Scientist: What is the target, and where does the nanobody sit?

Colleague: It is an aminotransferase class I/II large domain-containing protein from Pseudomonadota. The site is a short strand and the loops around it. All structures and effects on binding here are computed predictions, not measurements.

Scientist: The target sequence is: MKALELVREQPERRRRIFKNTIYFRKQMKSLGFNILGDDHPITPVMLGDANVAQRMSKELLNNGIYAVGFSFPVVPKGMARIRLQINSEHTVEELDKAIKIFKKVGTNLKVI

The starting nanobody, our first template, is: EVQLVESGGGLVQAGGSLRLSCVASGITVSEVVMAWYRQPPGNERDWVATIIRRRIIYADSVKGRFTVSRDNAKNTLYLQMNSLEPEDTATYYCWDANNKIWGQGTLVTVSS

Computed backbone of the complex, before any changes:
């Protein structure tokens, strides 16, 4: 009984994650951000510079978005990024709020 | 399939200049994160520059001497190298970070 319910729920959650991920990535790309990977819910927003990645992570947190900065040696030099995870529970309104904050912060830091 | 082909390497005296080209197929160079790396003989690949949309980030060792540019009509990334030093001797590679594809490289030899 419980095993059958879990199996049935997983495809629906996977579909919602996929849909949210595609929407988020598309909106971010239209703003001028570059995100690595195809449709993976972990979304690395490429920044290149380690200092910019750290500053953007901090500014996003100040605006209520948790996105972790990654730089050398965890990723190659010149490939610094911030990473956030899209999940099945995100609403379009929450995604739109996040996208607006990314636009503000990204414009402020001249990433876009 | 993505293919990157570097050219323009050769022998040049210290203080000289070279322009490298990276012709891409299977991608649009303006839509992906592109980079230049170099591998000195007997050493690891070292980062040179990254281009993300309109932003270009340079390694400290090449700042002011090297310039990255892009010709979207030719789908080509360029590396203009000025004031070359013997330590710039290396095989130069372009890299597509989105697809994780390297070019075959072009050798630059700077003699004193």
């Amino acid at each position: 009984m419980k095993a059958l319910e879990l199996v049935r729920e997983q495809p629906e959650r996977r579909r919602r994650i996929f849909k949210n991920t595609i929407y988020f990535r598309k909106q971010m790309k239209s703003l001028g951000f570059n995100i690595l990977g195809d449709d993976h819910p972990i979304t690395p927003v490429m920044l290149g510079d380690a200092n910019v990645a750290q500053r953007m992570s901090k500014e996003l947190l100040n605006n209520g978005i948790y996105a972790v900065g990654f730089s050398f040696p965890v990723v190659p030099k010149g490939m610094a990024r911030i990473r956030l995870q899209i999940n099945s529970e995100h609403t379009v309104e929450e995604l739109d709020k996040a996208i607006k904050i990314f636009k503000k912060v990204g414009t402020n830091l001249k990433v876009i | 399939e993505v293919q990157l082909v570097e050219s323009g390497g050769g022998l040049v005296q210290a203080g000289g200049s070279l322009r490298l080209s990276c012709v891409a197929s299977g991608i649009t160079v303006s839509e992906v994160v592109m980079a230049w790396y170099r591998q000195p003989p007997g050493n690891e690949r070292d980062w040179v520059a990254t281009i993300i949309r309109r932003r270009i980030i340079y390694a400290d060792s090449v700042k002011g001497r090297f310039t990255v540019s892009r010709d979207n009509a030719k789908n080509t990334l360029y590396l203009q190298m000025n004031s070359l030093e013997p330590e710039d001797t290396a095989t130069y590679y372009c890299w597509d970070a989105n697809n994780k594809i390297w070019g075959q490289g072009t050798l630059v030899t700077v003699s004193s």

Numbering runs sequentially along each chain. Take R55W/W95M/A97W. The nanobody's Arg55 hydrogen-bonds to the target's Leu47 backbone and lies against its Val111, while Trp95 and Ala97 rest on target Met79. Is this step expected to enhance or reduce affinity?

Colleague: It is expected to reduce it sharply, and no reliable binding arrangement emerges. Losing arginine's hydrogen bond or reshaping the cover over Met79 could be responsible.

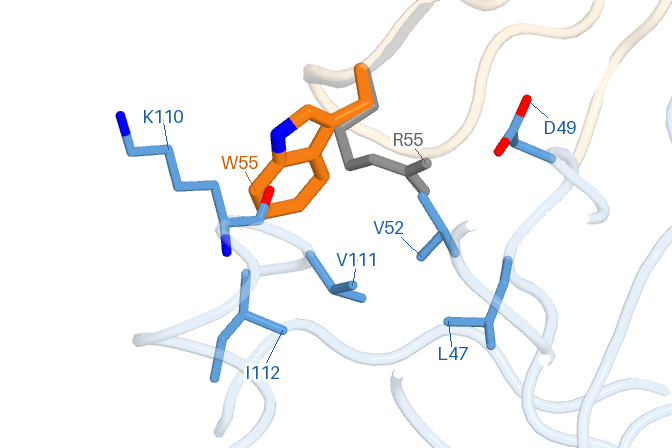
R55W laid onto the template's pose near target Leu47 and Val111, with the old side chain gray, the new one orange and target residues blue. Only one of the repeated predictions is pictured each time, with dashes for its possible hydrogen bonds; the text goes by what most predictions agree on, which may be fewer bonds.

Scientist: In CDR2, Thr50 hydrogen-bonds to the target's Gly78 backbone, and Arg53 to its Lys29, Gly32 and Phe33 backbone. What would you expect T50S/R53H to do to binding?

Colleague: Probably weaken it. Ser50 keeps its bond. His53 rests on Gly32 and bonds through its backbone to target Asn34, but loses arginine's bonds. That loss, or threonine's missing methyl, may be the cost.

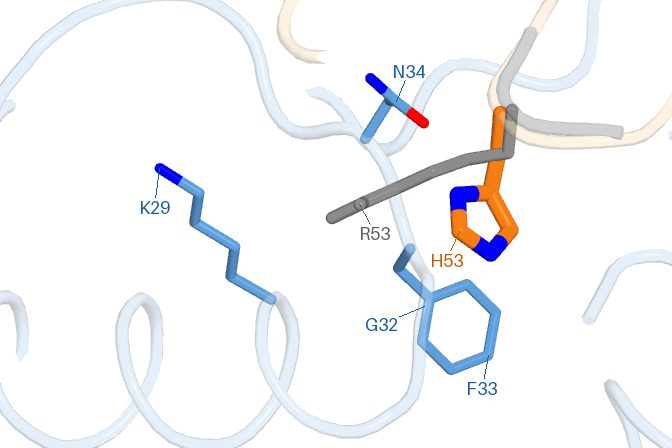
R53H beside target Lys29, Gly32, Phe33 and Asn34.

Scientist: Is A35F/T50M/A97W likely to strengthen binding? Ala35 grazes target Met79, Ala97 rests on it, and Thr50 bonds to neighboring Gly78.

Colleague: No, it is predicted to weaken it greatly, leaving the placement uncertain. All three side chains grow, so crowding is plausible, and methionine lacks threonine's hydroxyl.

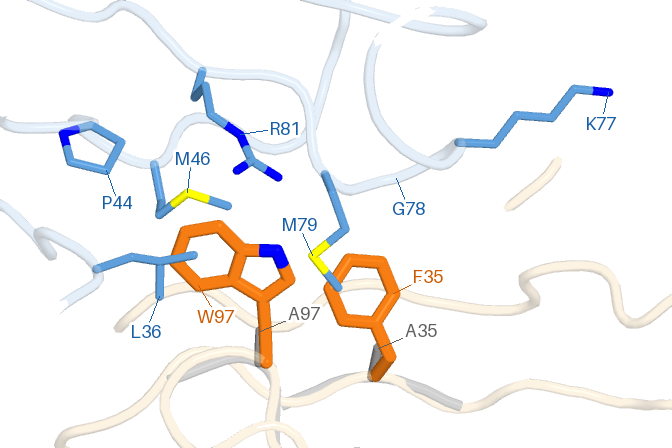
A97W and A35F laid onto the template's pose near target Leu36, Met46 and Met79.

Scientist: I only have budget for improvements. Does T50P, at that same Gly78 contact, qualify?

Colleague: It doesn't; predicted binding falls steeply, with no dependable docking. Proline cannot donate the hydrogen bond and may distort the nanobody's strand.

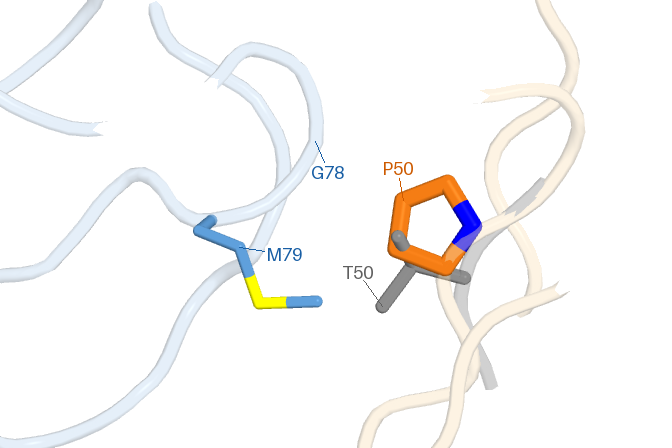
T50P laid onto the template's pose beside target Gly78 and Met79.

Scientist: Would I regret ordering E31W/R55W? Glu31's backbone bonds to target Asn34, and Arg55 holds target Leu47 and Val111.

Colleague: Probably; predicted binding is far worse and the pose unresolved. R55W has now appeared in two poor variants, which casts suspicion on it without isolating it.

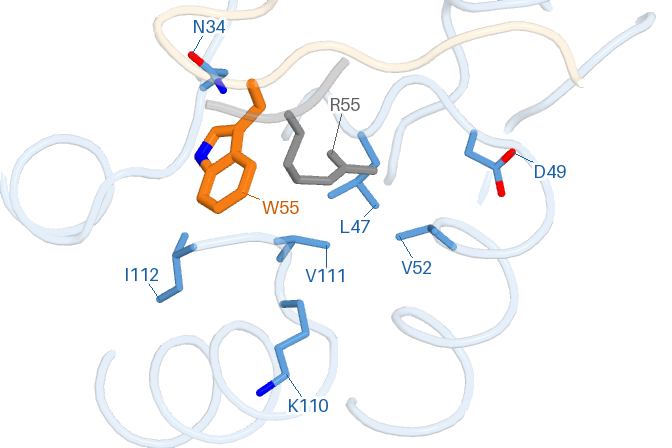
R55W near target Leu47, Asp49 and Val111.

Scientist: Would one expect R53N/N98Q to bind less well than the template? Arg53 bonds to the target loop around Gly32, and Asn98 in CDR3 leans on target Leu36.

Colleague: No, better binding is predicted, and this becomes the template. Asn53 keeps a bond to the Gly32 backbone, so arginine's wider network seems dispensable. Gln98 bonds to the target's Gly37 backbone and Asp38, plausibly thanks to its longer reach. Either edit could supply the gain.

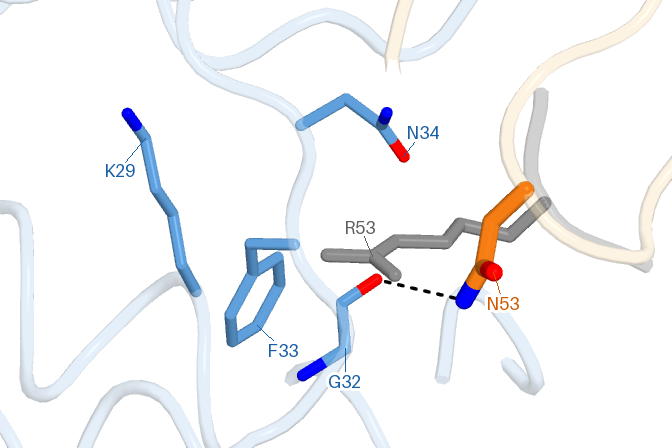
R53N beside target Lys29, Gly32, Phe33 and Asn34.

Scientist: Glu31 now only brushes target Asn34. Is E31D expected to enhance or reduce affinity?

Colleague: Neither is expected, so the template stays. Asp31 keeps the charge and the same faint contact, apparently leaving little to change.

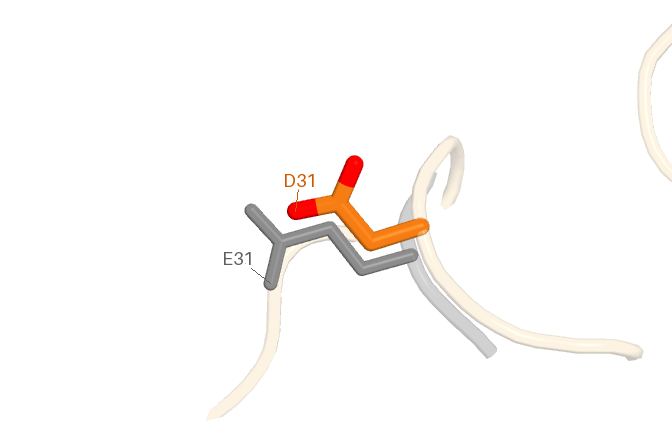
E31D, with no target residue close enough to be drawn.

Scientist: What would you expect from A35W/N53Q/I57A? Ala35 skims target Met79, Asn53 bonds to target Gly32, and Ile57 lies on target Gly48.

Colleague: Much weaker binding is predicted, without a trustworthy pose. Tryptophan may not fit, glutamine may overshoot its partner, and alanine offers less packing surface.

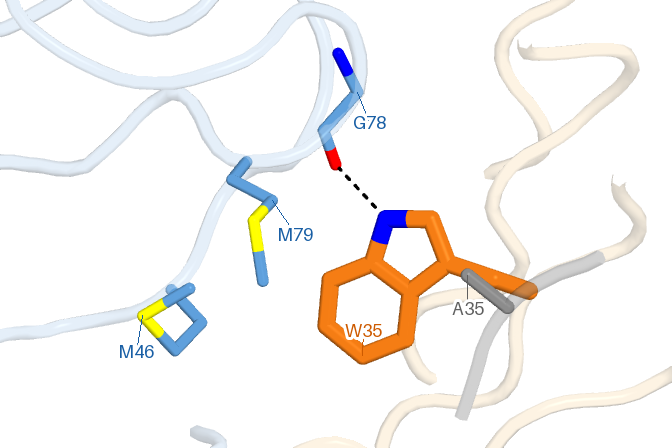
A35W near target Met46, Gly78 and Met79.

Scientist: Is A35V/I57F, at those same Met79 and Gly48 contacts, likely to strengthen binding?

Colleague: No, it is expected to weaken it greatly. Val35 still hardly reaches Met79. Phe57 covers target Gly48 and Asp49, but the nanobody's Arg55 loses its bond to Leu47. The added bulk may displace CDR2.

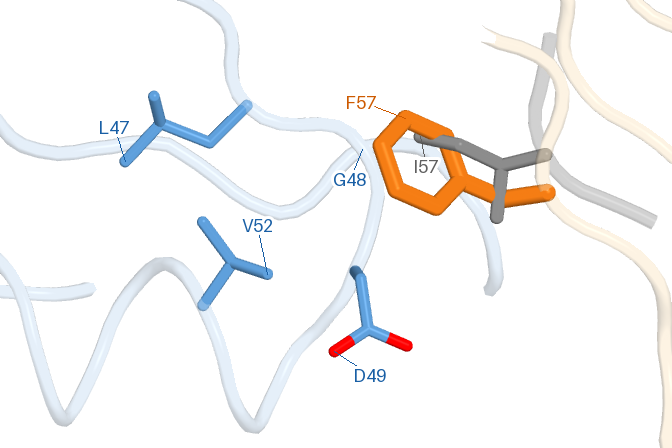
I57F beside target Leu47, Gly48 and Asp49.

Scientist: Does V33L/N53L/I57L earn a place in my budget? Val33 nestles against the target's Asn34, Met46 and Met79, Asn53 bonds to its Gly32, and Ile57 covers its Gly48.

Colleague: It doesn't; predicted binding drops heavily, and the placement is doubtful. Leu53 has no side-chain donor for Gly32, and the other leucines change the shape of existing contacts.

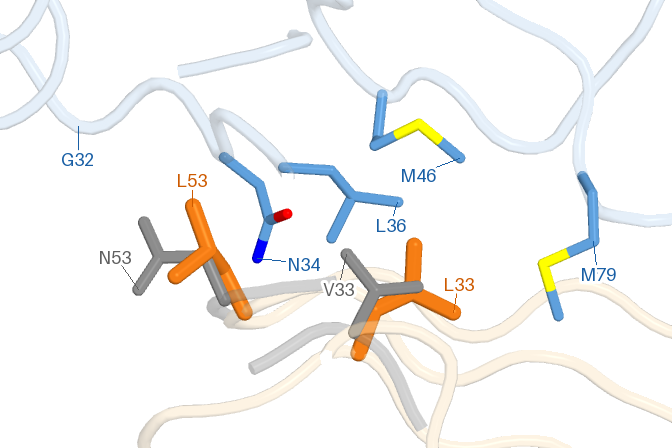
V33L and N53L near target Gly32, Asn34, Met46 and Met79.

Scientist: Would I regret N53I alone, at the Gly32 hydrogen bond?

Colleague: Probably; predicted binding is far worse, with no convincing docking. This isolates position 53 and suggests that the exposed target backbone needs a polar partner.

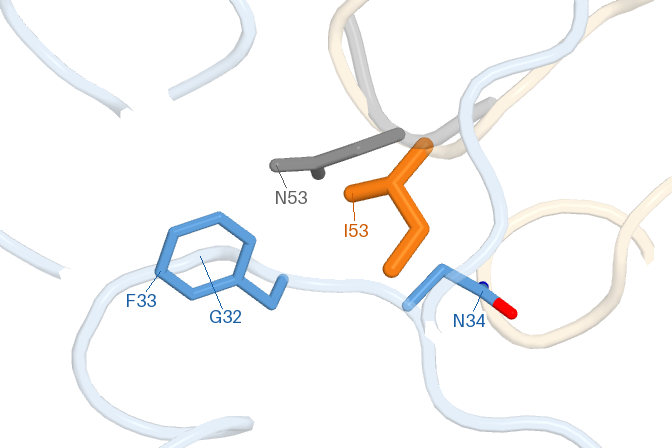
N53I beside target Gly32, Phe33 and Asn34.

Scientist: Val33 meets target Asn34, Met46 and Met79. Is V33I expected to bind less well than the template?

Colleague: Yes, much weaker binding is predicted. Ile33 keeps Asn34 and Met46 but trades Met79 for target Leu36. Even one extra carbon seems to disturb the fit.

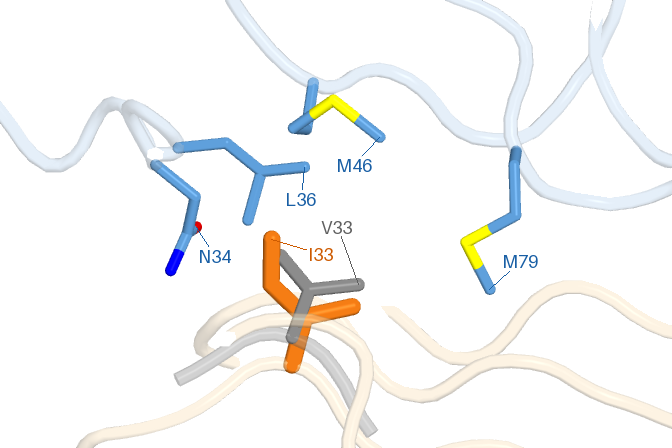
V33I among target Asn34, Leu36, Met46 and Met79.

Scientist: Is V33S/K100E expected to enhance or reduce affinity? Val33 has those same neighbors, and Lys100 has no lasting contact with the target.

Colleague: Neither is expected, and the template stands. Ser33 hydrogen-bonds to target Asn34, perhaps offsetting the lost packing. Glu100 also stays clear of the target.

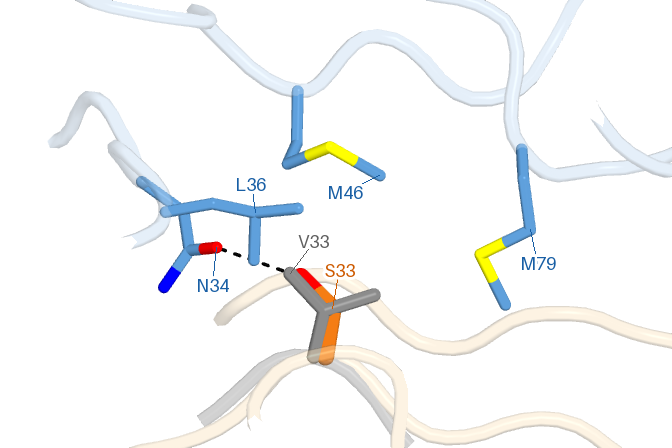
V33S among target Asn34, Leu36, Met46 and Met79.

Scientist: Gln98 bonds to target Gly37 and Asp38. What would you expect Q98A to do?

Colleague: It is predicted to strengthen binding, and it becomes the template. Ala98 gives up those bonds and just grazes target Leu36. Elsewhere, Asn53 gains a bond to target Asn34, while Ile52 loses contact with it. The nanobody may settle differently, but the contacts don't clearly explain the gain.

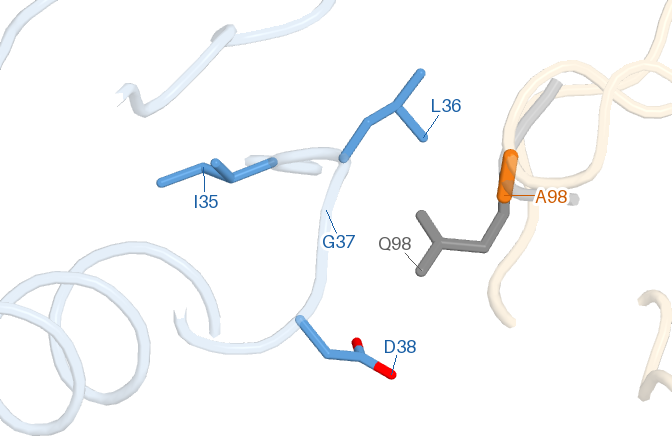
Q98A beside target Leu36, Gly37 and Asp38.

Scientist: Val33 now touches target Asn34, Leu36, Met46 and Met79. Is V33N likely to strengthen binding?

Colleague: No, it is predicted to weaken it greatly, and the pose becomes unreliable. Asparagine, like isoleucine and leucine, extends further than valine or serine, so length may matter more than polarity here.

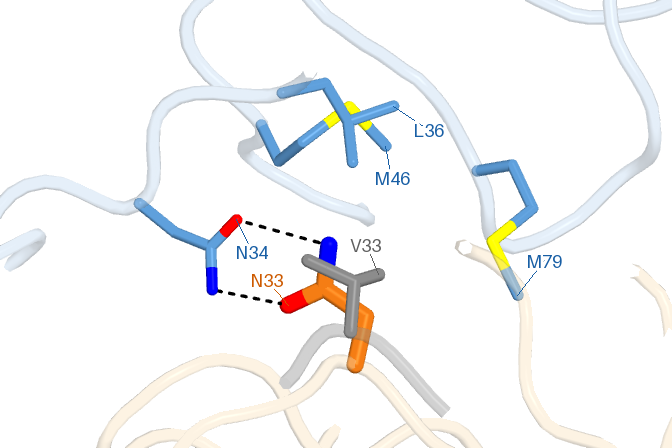
V33N among target Asn34, Leu36, Met46 and Met79.

Scientist: Does E31D/V33S/A98Q qualify for my budget? In this template Glu31 forms a salt bridge with target Lys29, Val33 sits in that same cluster, and Ala98 skims target Leu36.

Colleague: It qualifies; predicted binding rises, and it becomes the template. Asp31 loses the salt bridge and only brushes target Asn34. Ser33 bonds to Asn34 and rests on Met46, while Gln98 regains Gly37 and Asp38. Ile52 returns to Asn34, and Ala97 reaches Leu36. None of these edits was clearly beneficial earlier, so they may work together, perhaps with the smaller serine letting the loops seat better.

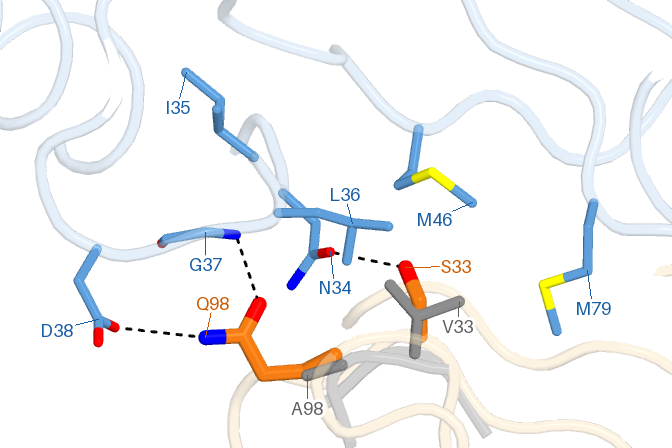
V33S and A98Q near target Asn34, Gly37, Asp38 and Met46.

Scientist: Which design comes out best overall?

Colleague: That one, carrying E31D/V33S/R53N/N98Q relative to the start. Its predicted binding is far better, and its interface is modelled with confidence.

Its sequence is: EVQLVESGGGLVQAGGSLRLSCVASGITVSDVSMAWYRQPPGNERDWVATIINRRIIYADSVKGRFTVSRDNAKNTLYLQMNSLEPEDTATYYCWDAQNKIWGQGTLVTVSS

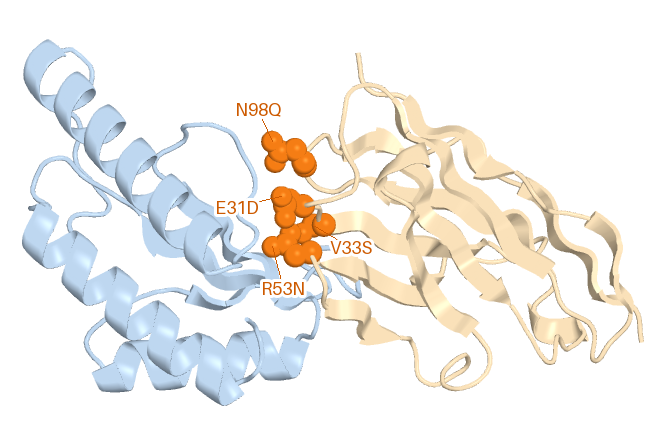
The whole final complex, with the target pale blue, the nanobody pale orange and side chains that differ from the start as orange spheres.

Scientist: So what does this target want from a binder?

Colleague: The predictions favor hydrogen-bond donors facing its exposed backbone: the nanobody's Tyr37 to target Lys77, Thr50 to Gly78, Asn53 to Gly32 and Arg55 to Leu47. They also favor a compact residue at position 33, with serine bonding to target Asn34. Gln98 reaches target Gly37 and Asp38, though its value depends on the surrounding edits.

Hydrophobic side chains complete the modelled interface: the nanobody's Trp47 on target Lys77 and Gly78, Ile52 on Met46 and Leu47, Ile57 on Gly48 and Asp49, and Trp95 and Ala97 on Met79.

The predictions argue against proline at 50, a hydrophobic residue at 53, and anything longer than valine at 33. Added bulk at 35, 55, 57 or 97 also looks risky, although those edits appear only in combinations.